# Nanobody design against an HMA domain-containing protein

The target was an HMA domain-containing protein from the Microgenomates group.

Target sequence (possibly one domain of the protein): MKTGRAEAEGADAEANSMSEPHIQTVRISGITCGACVRLITRKLSQMEEVDAVVSVDLNGLVHAAVNKTCTEEDFEQALTGTLYTVESIQ

Starting nanobody, numbered sequentially rather than by an antibody scheme: QVQLVESGGGLVQAGGSLRLSCAASESISSFQMMGWFRQAPGPEREFVATILIGLDSTYYRNSVKGRFTISRDNAKNTVYLQMNNMKPEDTAVYYCAASRSIGSFRADSFDYWGQGTQVTVSS

Modelled complex:
């Protein structure tokens, strides 16, 4: 319930830190086959925050190039309607 | 041993252009990421631009987007940074960097570094 000075809401702090492009590495449960890889790639690529899904491996590790840092909840929302869940962001 | 050699640095007036080159001692296809960093007076190297070699996709620090372009020439094992509409704030030592792994665009994710080339933008 802090207003404010978390000036992360302040455009400058948020823009400087959270808006620079970078890679997030996400571990997703249940990736065991190529069809899983393609589905997850499609779902995550639809996120506005994601510029590209760089790789998805069969062990559940996903590299995503993002223009804004995403939370586990953001990634989970993109996977709505699937059986896959986000285990962690590294 | 991998070597990266930058060239093309120098003095340029504000609004001007400069092109940096980074020649690699081996095929750039052996890397997953290559990029440019810069260090103004101070301890930190800041991200400028990265190219993901396999996807041929490019990413830029927001303050240079639209002004700078990273590109590559596989035949010459060279990565370029075209810098247009330069500003005094762009003054720094520019470093070429490479990694064999995908990772963050922070300096600590890059394993191979050039010696640096000075770029100075006068107003």
């Amino acid at each position: 319930m802090k207003t404010g000075r978390a000036e992360a809401e302040g455009a400058d702090a948020e823009a400087n830190s959270m808006s620079e492009p970078h890679i997030q590495t996400v571990r997703i449960s249940g990736i065991t086959c190529g069809a899983c890889v393609r589905l997850i790639t499609r779902k995550l690529s639809q996120m506005e925050e994601v510029d590209a899904v760089v790789s998805v491996d069969l062990n559940g590790l996903v590299h995503a190039a993002v223009n804004k840092t995403c939370t586990e909840e953001d990634f989970e929302q993109a996977l709505t309607g699937t059986l896959y869940t986000v285990e962690s962001i590294q | 041993q991998v070597q990266l050699v930058e060239s093309g640095g120098g003095l340029v007036q504000a609004g001007g252009s400069l092109r940096l080159s980074c020649a690699a001692s081996e095929s750039i296809s052996s890397f997953q990421m290559m990029g440019w960093f810069r260090q103004a007076p101070g301890p930190e190297r800041e991200f400028v631009a990265t190219i993901l070699i396999g996807l041929d996709s490019t990413y830029y620090r927001n303050s240079v987007k639209g002004r700078f372009t990273i590109s590559r020439d596989n035949a010459k094992n060279t990565v370029y940074l075209q810098m247009n509409n330069m500003k005094p704030e762009d003054t720094a030592v520019y470093y070429c960097a490479a990694s064999r792994s995908i990772g963050s665009f922070r300096a600590d994710s890059f394993d191979y570094w050039g010696q640096g080339t000075q770029v100075t933008v006068s107003s």

All structures of target and binder here were modeled, and the binding outcomes are predictions drawn from those models, not measurements.

Design 1. L52P, in CDR2 of the starting nanobody, reduced predicted binding. The original leucine lay against V54, a hydrophobic residue on one of the target's strands, and with proline in its place the binder could no longer be positioned reliably. Proline has a shorter reach than leucine and lacks a backbone NH, so it may have both given up the contact and disturbed the base of the loop. The starting sequence remained the working design.

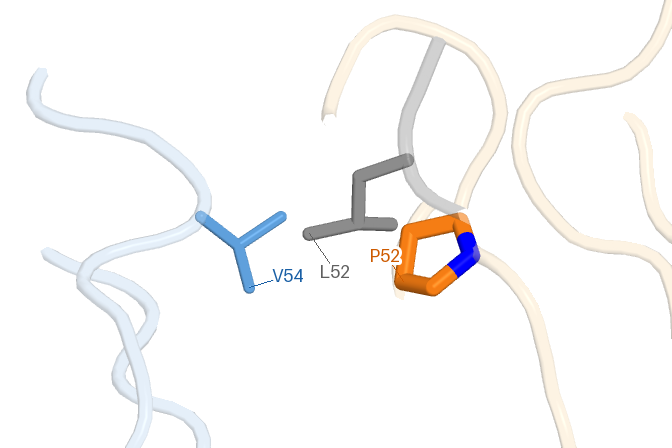
L52P is shown beside target V54, with the old side chain in gray, the new one in orange and the target residue in blue. These views use one predicted model apiece and draw its polar contacts as dashes; a bond that most other predictions lack is treated as absent in the text.

Design 2. Predicted affinity fell with G103R+F105L, both in CDR3. Binder G103 had only grazed target I23, whereas F105 had rested across target P21, H22 and I23, where a loop runs into a strand. The variant gave no dependable model of the complex. Leucine is hydrophobic but lacks the broad, flat face of phenylalanine, which could matter on such a patch, although this design did not separate the two mutations.

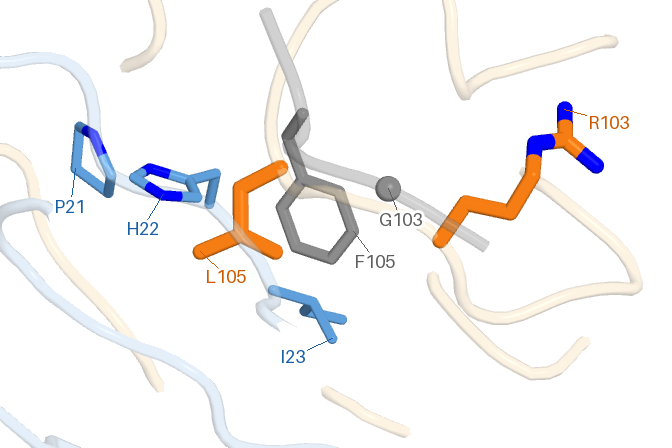
G103R+F105L is shown with target P21, H22 and I23.

Design 3. F105P on its own was expected to hurt. It removed the aromatic ring that had covered target P21, H22 and I23, and the binder's placement became uncertain. Proline probably could not span the same surface, and its constrained backbone may also have reshaped CDR3. The working design kept F105.

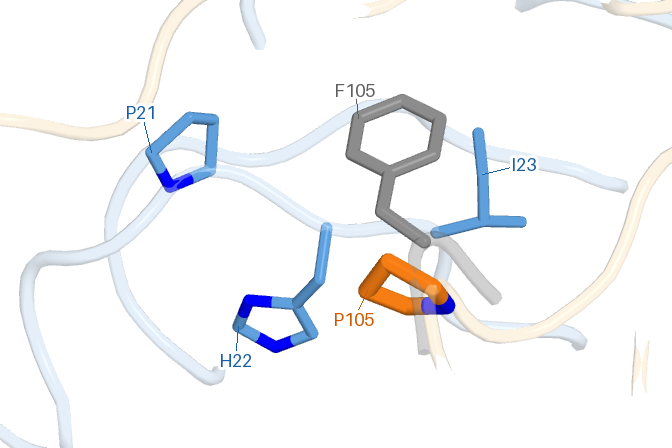
F105P, laid onto the earlier design's pose, is shown with target P21, H22 and I23.

Design 4. With Y59F+I102F, predicted affinity decreased. Binder Y59 in CDR2 had packed against target P21 and A65, and I102 in CDR3 against target V54 and H63. The first mutation removed only a hydroxyl, while the second replaced a branched aliphatic side chain with a larger ring. Both new residues were hydrophobic, yet no well-defined binding mode emerged. The contacts did not explain the loss or show which mutation caused it.

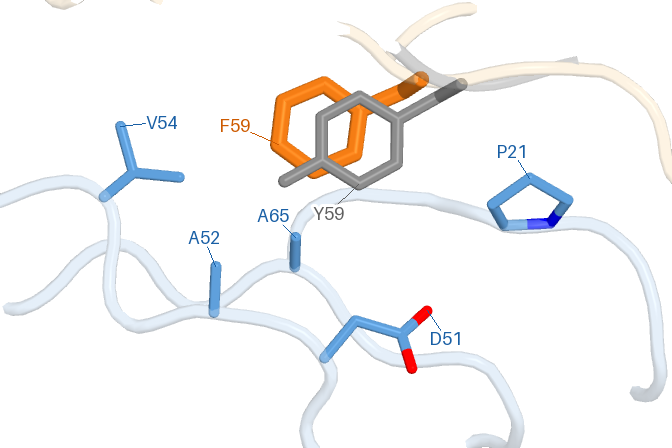
The Y59F mutation is shown with target P21, D51, A52, V54 and A65.

Design 5. L52D lowered predicted affinity. The leucine's contact with target V54 was nonpolar, and the aspartate variant did not settle into a trustworthy pose. A short, charged side chain is costly to strip of water, and a valine offers it no hydrogen bond in return. Together with design 1, this suggested that binder position 52 needed a hydrophobic side chain with enough reach to meet V54.

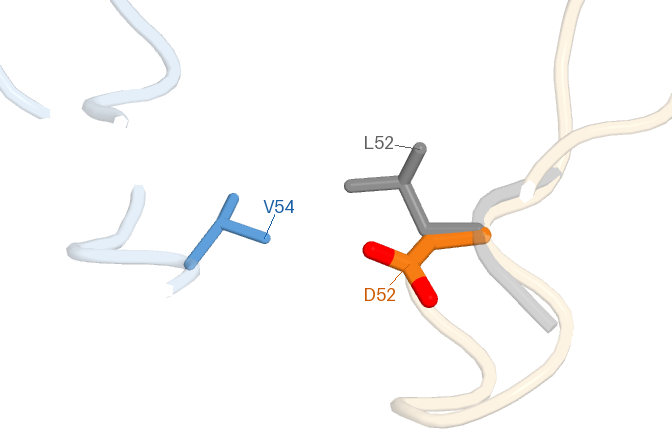
L52D, laid onto the earlier design's pose, is shown next to target V54.

Design 6. Predicted binding was reduced by L52Q+I102D. Binder L52 and I102 had both leaned on target V54, one from CDR2 and the other from CDR3, and I102 had also touched target H63. With both made polar, the model left the binder's position unresolved. Loss of hydrophobic cover around V54 was a plausible cause, but the share of each mutation was unknown. The starting sequence was still the working design.

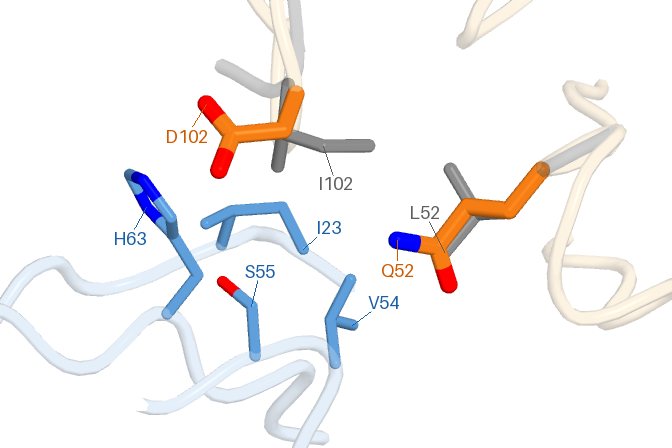
L52Q+I102D, laid onto the earlier design's pose, is shown with target I23, V54, S55 and H63.

Design 7. S57K, in CDR2, increased predicted affinity. The serine had made no consistent contact with the target. The longer lysine formed a salt bridge with target D51 and packed against target A52, and the nearby binder residue Y59 gained a hydrogen bond to D51 as well. Lysine seemed to suit this spot because it combines a nonpolar stem, which can lie along an alanine, with a positive tip that can pair with an aspartate. The S57K variant became the working design.

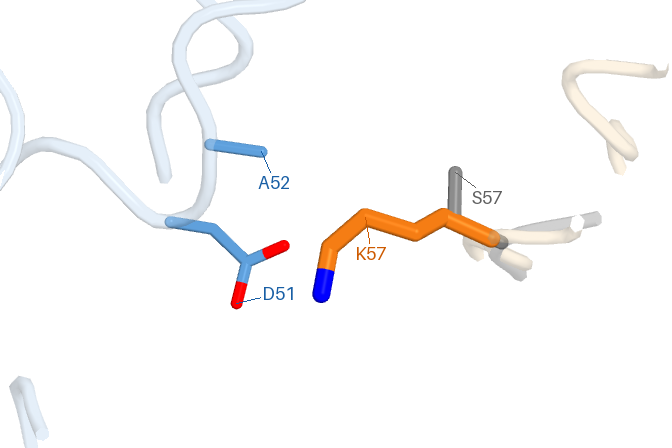
S57K is shown with target D51 and A52.

Design 8. Predicted affinity fell sharply when L55D+S104K was made in the new working design. Binder L55 in CDR2 had been another of the residues packed around target V54, while S104 in CDR3 had only brushed target I23. No convincing complex was obtained. Each mutation put a charge near a hydrophobic target residue. L55D gave up the more substantial contact and so was the likelier cause, but it was not tried alone.

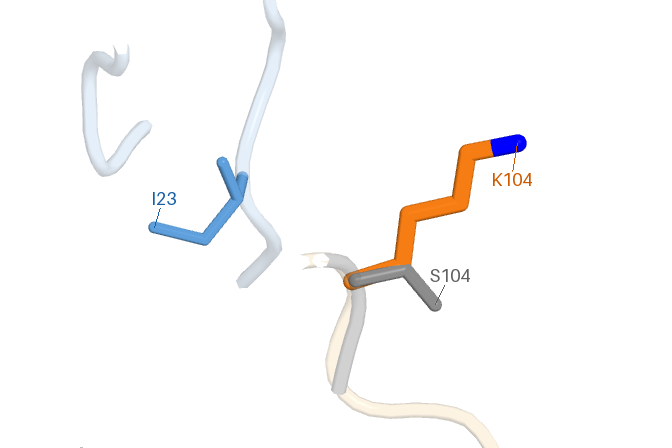
The S104K mutation, laid onto the earlier design's pose, is shown near target I23.

Design 9. G103R by itself left predicted binding essentially unchanged. Where the glycine had skimmed target I23, the arginine skimmed I23 and T25 without forming a salt bridge or hydrogen bond, and binder I102 lost its contact with target H63. Position 103 appeared to sit at the rim of the interface, with room for a long side chain but little for it to grip. This pointed to F105L as the more likely problem in design 2, although that design had lacked K57. The working design kept its glycine.

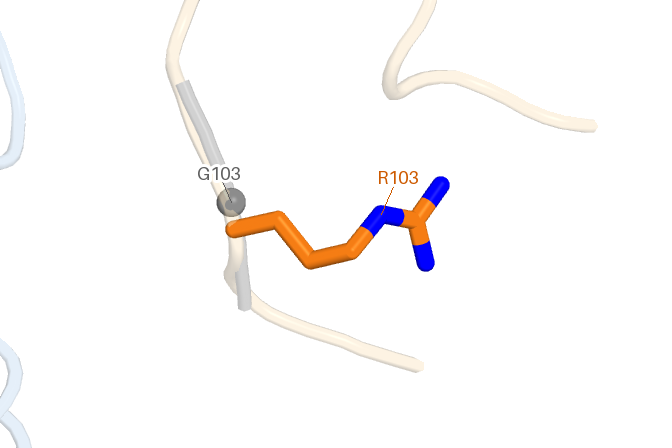
G103R is shown with no target residue close enough to be drawn.

Design 10. G103A+F105I was expected to hurt considerably. The alanine added just a methyl group at a position that had hardly touched target I23. The isoleucine replaced the ring lying over target P21, H22 and I23, and the binder lost its well-defined placement. The two mutations were not separated, but leucine, proline and isoleucine at position 105 had now each appeared in a design with lower predicted affinity. Hydrophobicity alone seemed insufficient there, and the size and flatness of phenylalanine probably mattered.

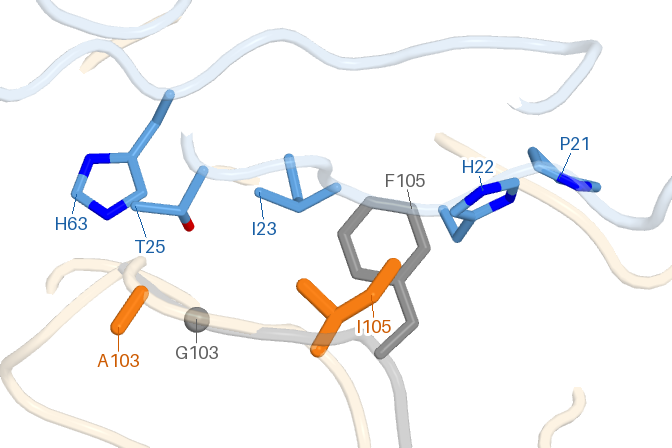
G103A+F105I, laid onto the earlier design's pose, is shown with target P21, H22, I23, T25 and H63.

Design 11. Predicted binding was improved by L52I+Y59F, both in CDR2. Binder I52 kept the contact with target V54 that leucine had made, consistent with a need for an aliphatic side chain there. Y59 had packed against target P21, D51 and A65 and hydrogen-bonded to D51, whereas F59 retained only the contact with A65. The salt bridge from binder K57 to target D51 also disappeared. The contacts therefore did not account for the gain, and neither mutation could be credited alone, but the polar bonds to D51 were evidently dispensable in this model. This variant, carrying L52I+S57K+Y59F, became the working design.

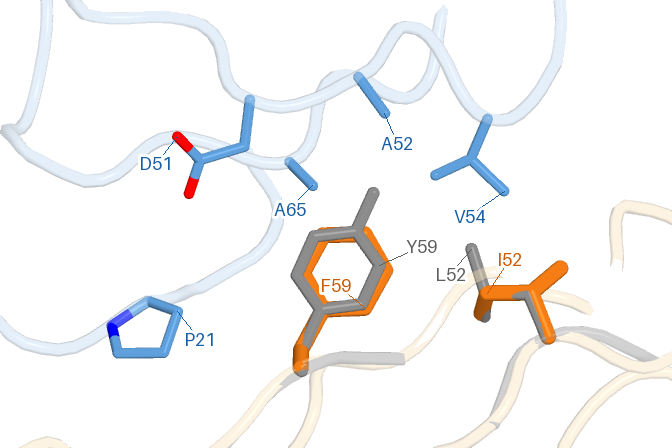
L52I+Y59F is shown with target P21, D51, A52, V54 and A65, with the old binder laid onto the new pose.

Design 12. G103P made no appreciable difference to predicted affinity. The proline came lightly against target I23, T25 and H63, where glycine had only approached I23, and binder I102 again lost its contact with H63. That CDR3 accepted so constrained a residue suggested that it did not rely on glycine's flexibility at this position. The mutation was not carried forward.

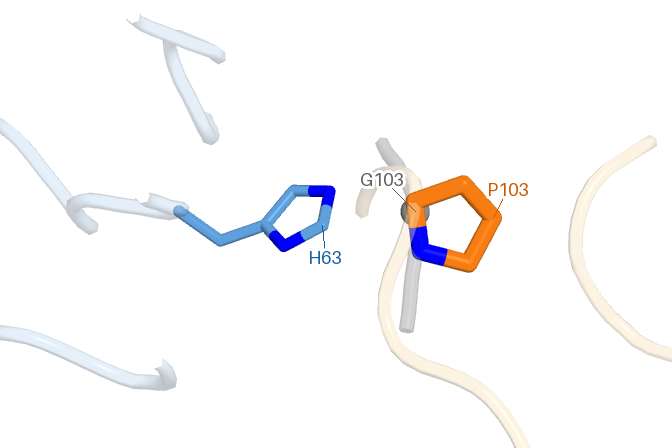
G103P is shown beside target H63.

Design 13. G103E+S104L caused a large decrease in predicted affinity. Both original CDR3 residues had been in only glancing contact with target I23, yet the variant could not be placed on the target with any certainty, so lost contacts explained little. The negative charge at 103 may have been unwelcome, or the bulkier leucine at 104 may have disturbed the loop next to binder F105. Both designs that enlarged S104 had fared much worse in the predictions, though each carried a second mutation.

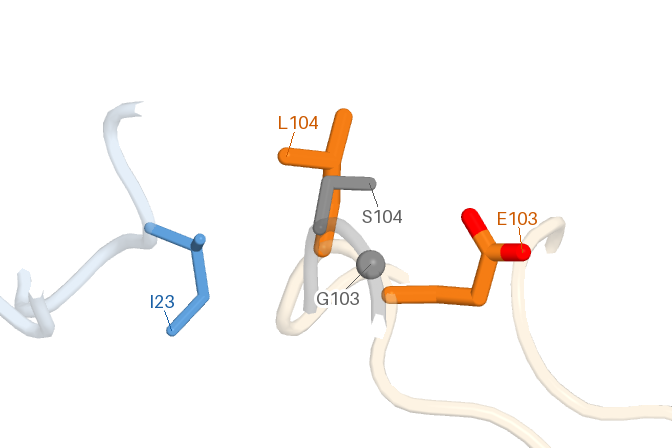
G103E+S104L is shown near target I23.

Design 14. With G103Y, predicted binding stayed about the same. The tyrosine made only marginal contact with target I23 and H63, the binder shifted on the target, and binder I102 no longer packed against H63. Arginine, proline and tyrosine at position 103 had now each been neutral as single mutations, and each had displaced that same contact. Such different side chains giving the same result fitted a peripheral position that contributed little itself. The working design was left as it was.

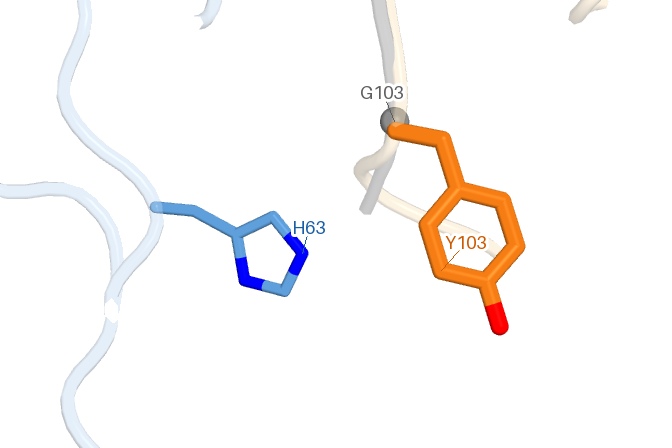
G103Y is shown beside target H63.

Design 15. Predicted affinity dropped steeply with I102H. The isoleucine had packed against both target V54 and H63, and the histidine variant yielded no reliable pose. Since this was a single mutation, it showed directly that the prediction was sensitive to binder position 102. The polar imidazole ring was probably a poor replacement for a hydrocarbon surface against the valine. The preceding mutations at 103 had removed the H63 contact without a net penalty, which suggested that V54 was the more important partner.

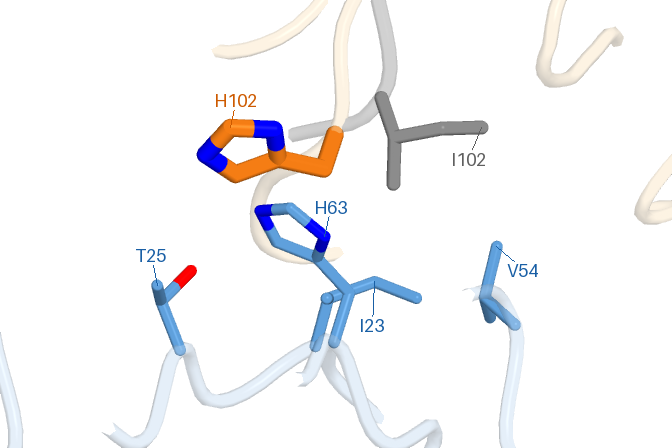
I102H is shown with target I23, T25, V54 and H63.

Design 16. K57R reduced predicted binding, although it kept the positive charge. In the working design, binder K57 packed against target A52 and no longer had a salt bridge. The arginine gave up that packing and instead made a hydrogen bond to the backbone of target D51. Charge alone was thus not enough, and lysine's advantage may have come from the way its slender chain fitted against A52. The working design retained K57.

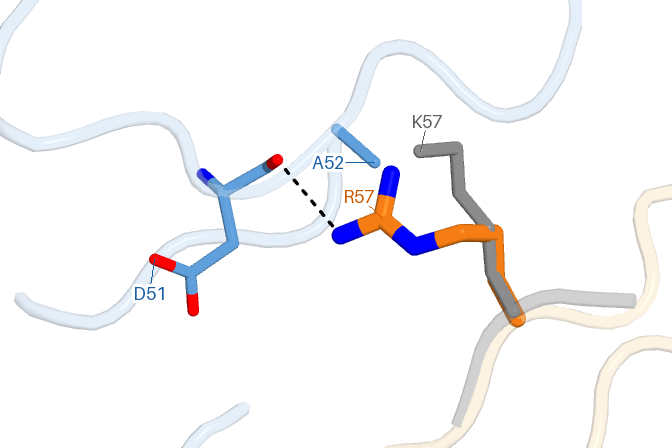
K57R is shown with target D51 and A52.

Design 17. I52Q+G103D was expected to hurt badly. Binder I52 had been in contact with target V54, and G103 had sat just at the edge of target I23. After the two mutations, the binding mode was ill-defined. Glutamine at 52 fitted the earlier pattern, in which polar residues facing V54 accompanied lower predicted affinity. The aspartate may also have contributed, since glutamate at 103 had been part of another large loss in design 13. Neither mutation was isolated.

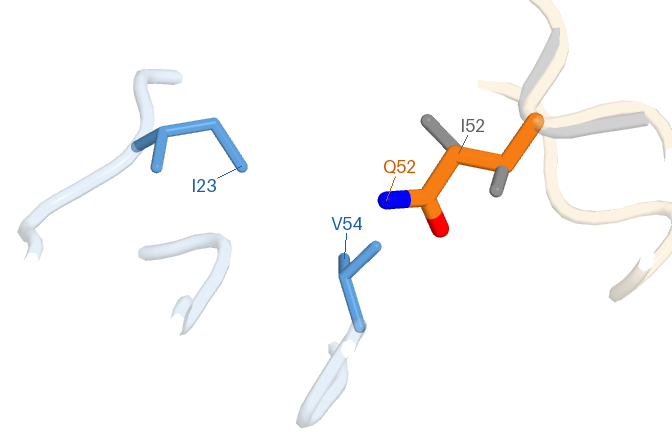
The I52Q mutation, laid onto the earlier design's pose, is shown with target I23 and V54.

Design 18. Predicted affinity rose with I102Y+G103R. Binder Y102 kept the isoleucine's contacts with target V54 and H63 and extended them to target S55, while R103 only grazed target I23 and T25. In CDR2, F59 also came to pack against target P21. Tyrosine offers a larger, less polar ring than histidine, which may have let it cover more of this surface. G103R had been neutral in an earlier working design, making Y102 the likelier source of the gain, but I102Y was not tried alone and the two may have acted together. Phenylalanine at 102 had been part of a loss in design 4, in a different background, so a general preference for aromatic rings was not established. This variant became the working design.

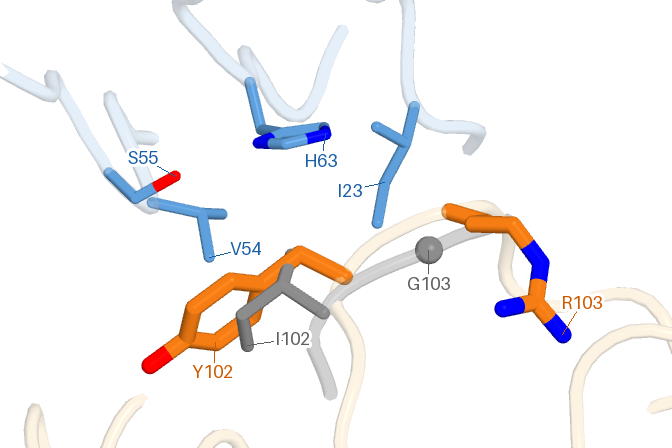
I102Y+G103R is shown with target I23, V54, S55 and H63.

Design 18 was the best overall and differed from the start by L52I+S57K+Y59F+I102Y+G103R. Its predicted binding was much improved over the starting nanobody, and its interface was modeled with moderate confidence.

Final sequence: QVQLVESGGGLVQAGGSLRLSCAASESISSFQMMGWFRQAPGPEREFVATIIIGLDKTFYRNSVKGRFTISRDNAKNTVYLQMNNMKPEDTAVYYCAASRSYRSFRADSFDYWGQGTQVTVSS

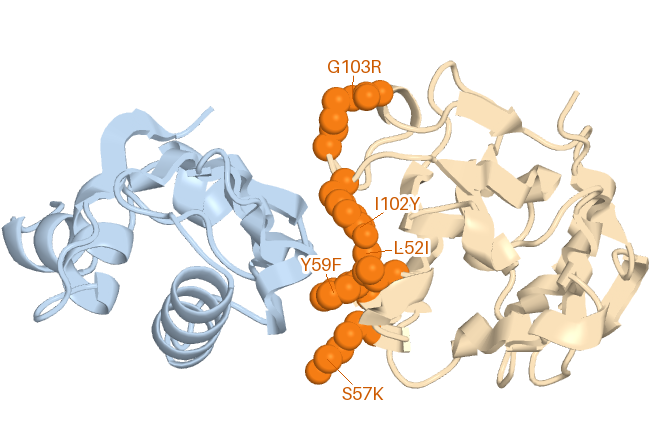
The whole final complex is shown with the target in pale blue, the binder in pale orange and the side chains that differ from the start as orange spheres.

The predictions favored a binder that covered two largely nonpolar patches on this target. The first centered on target V54, which was met by binder I52, L55 and Y102. Leucine or isoleucine served at 52, leucine was retained at 55, and isoleucine or tyrosine served at 102, with the tyrosine also reaching target S55 and H63. The second patch lay around target P21. There, binder F105 spanned target P21, H22 and I23, F59 packed against P21 and A65, and framework F47 added a contact with P21. Phenylalanine was the only residue favored at 105, while either tyrosine or phenylalanine was compatible with 59.

At the edges, framework N62 hydrogen-bonded to target S19 and E20 in both the starting and final models, though it was never varied. Lysine was favored over serine and arginine at binder position 57, near target D51 and A52, even though it was not among the main contacts of the final model. Position 103 tolerated glycine, arginine, proline and tyrosine.

The predictions argued against proline or aspartate at binder position 52, histidine at 102 and proline at 105. On the weaker evidence of paired mutations, they also disfavored other polar or charged residues facing target V54, aliphatic replacements for F105, acidic residues at 103 and larger side chains at 104.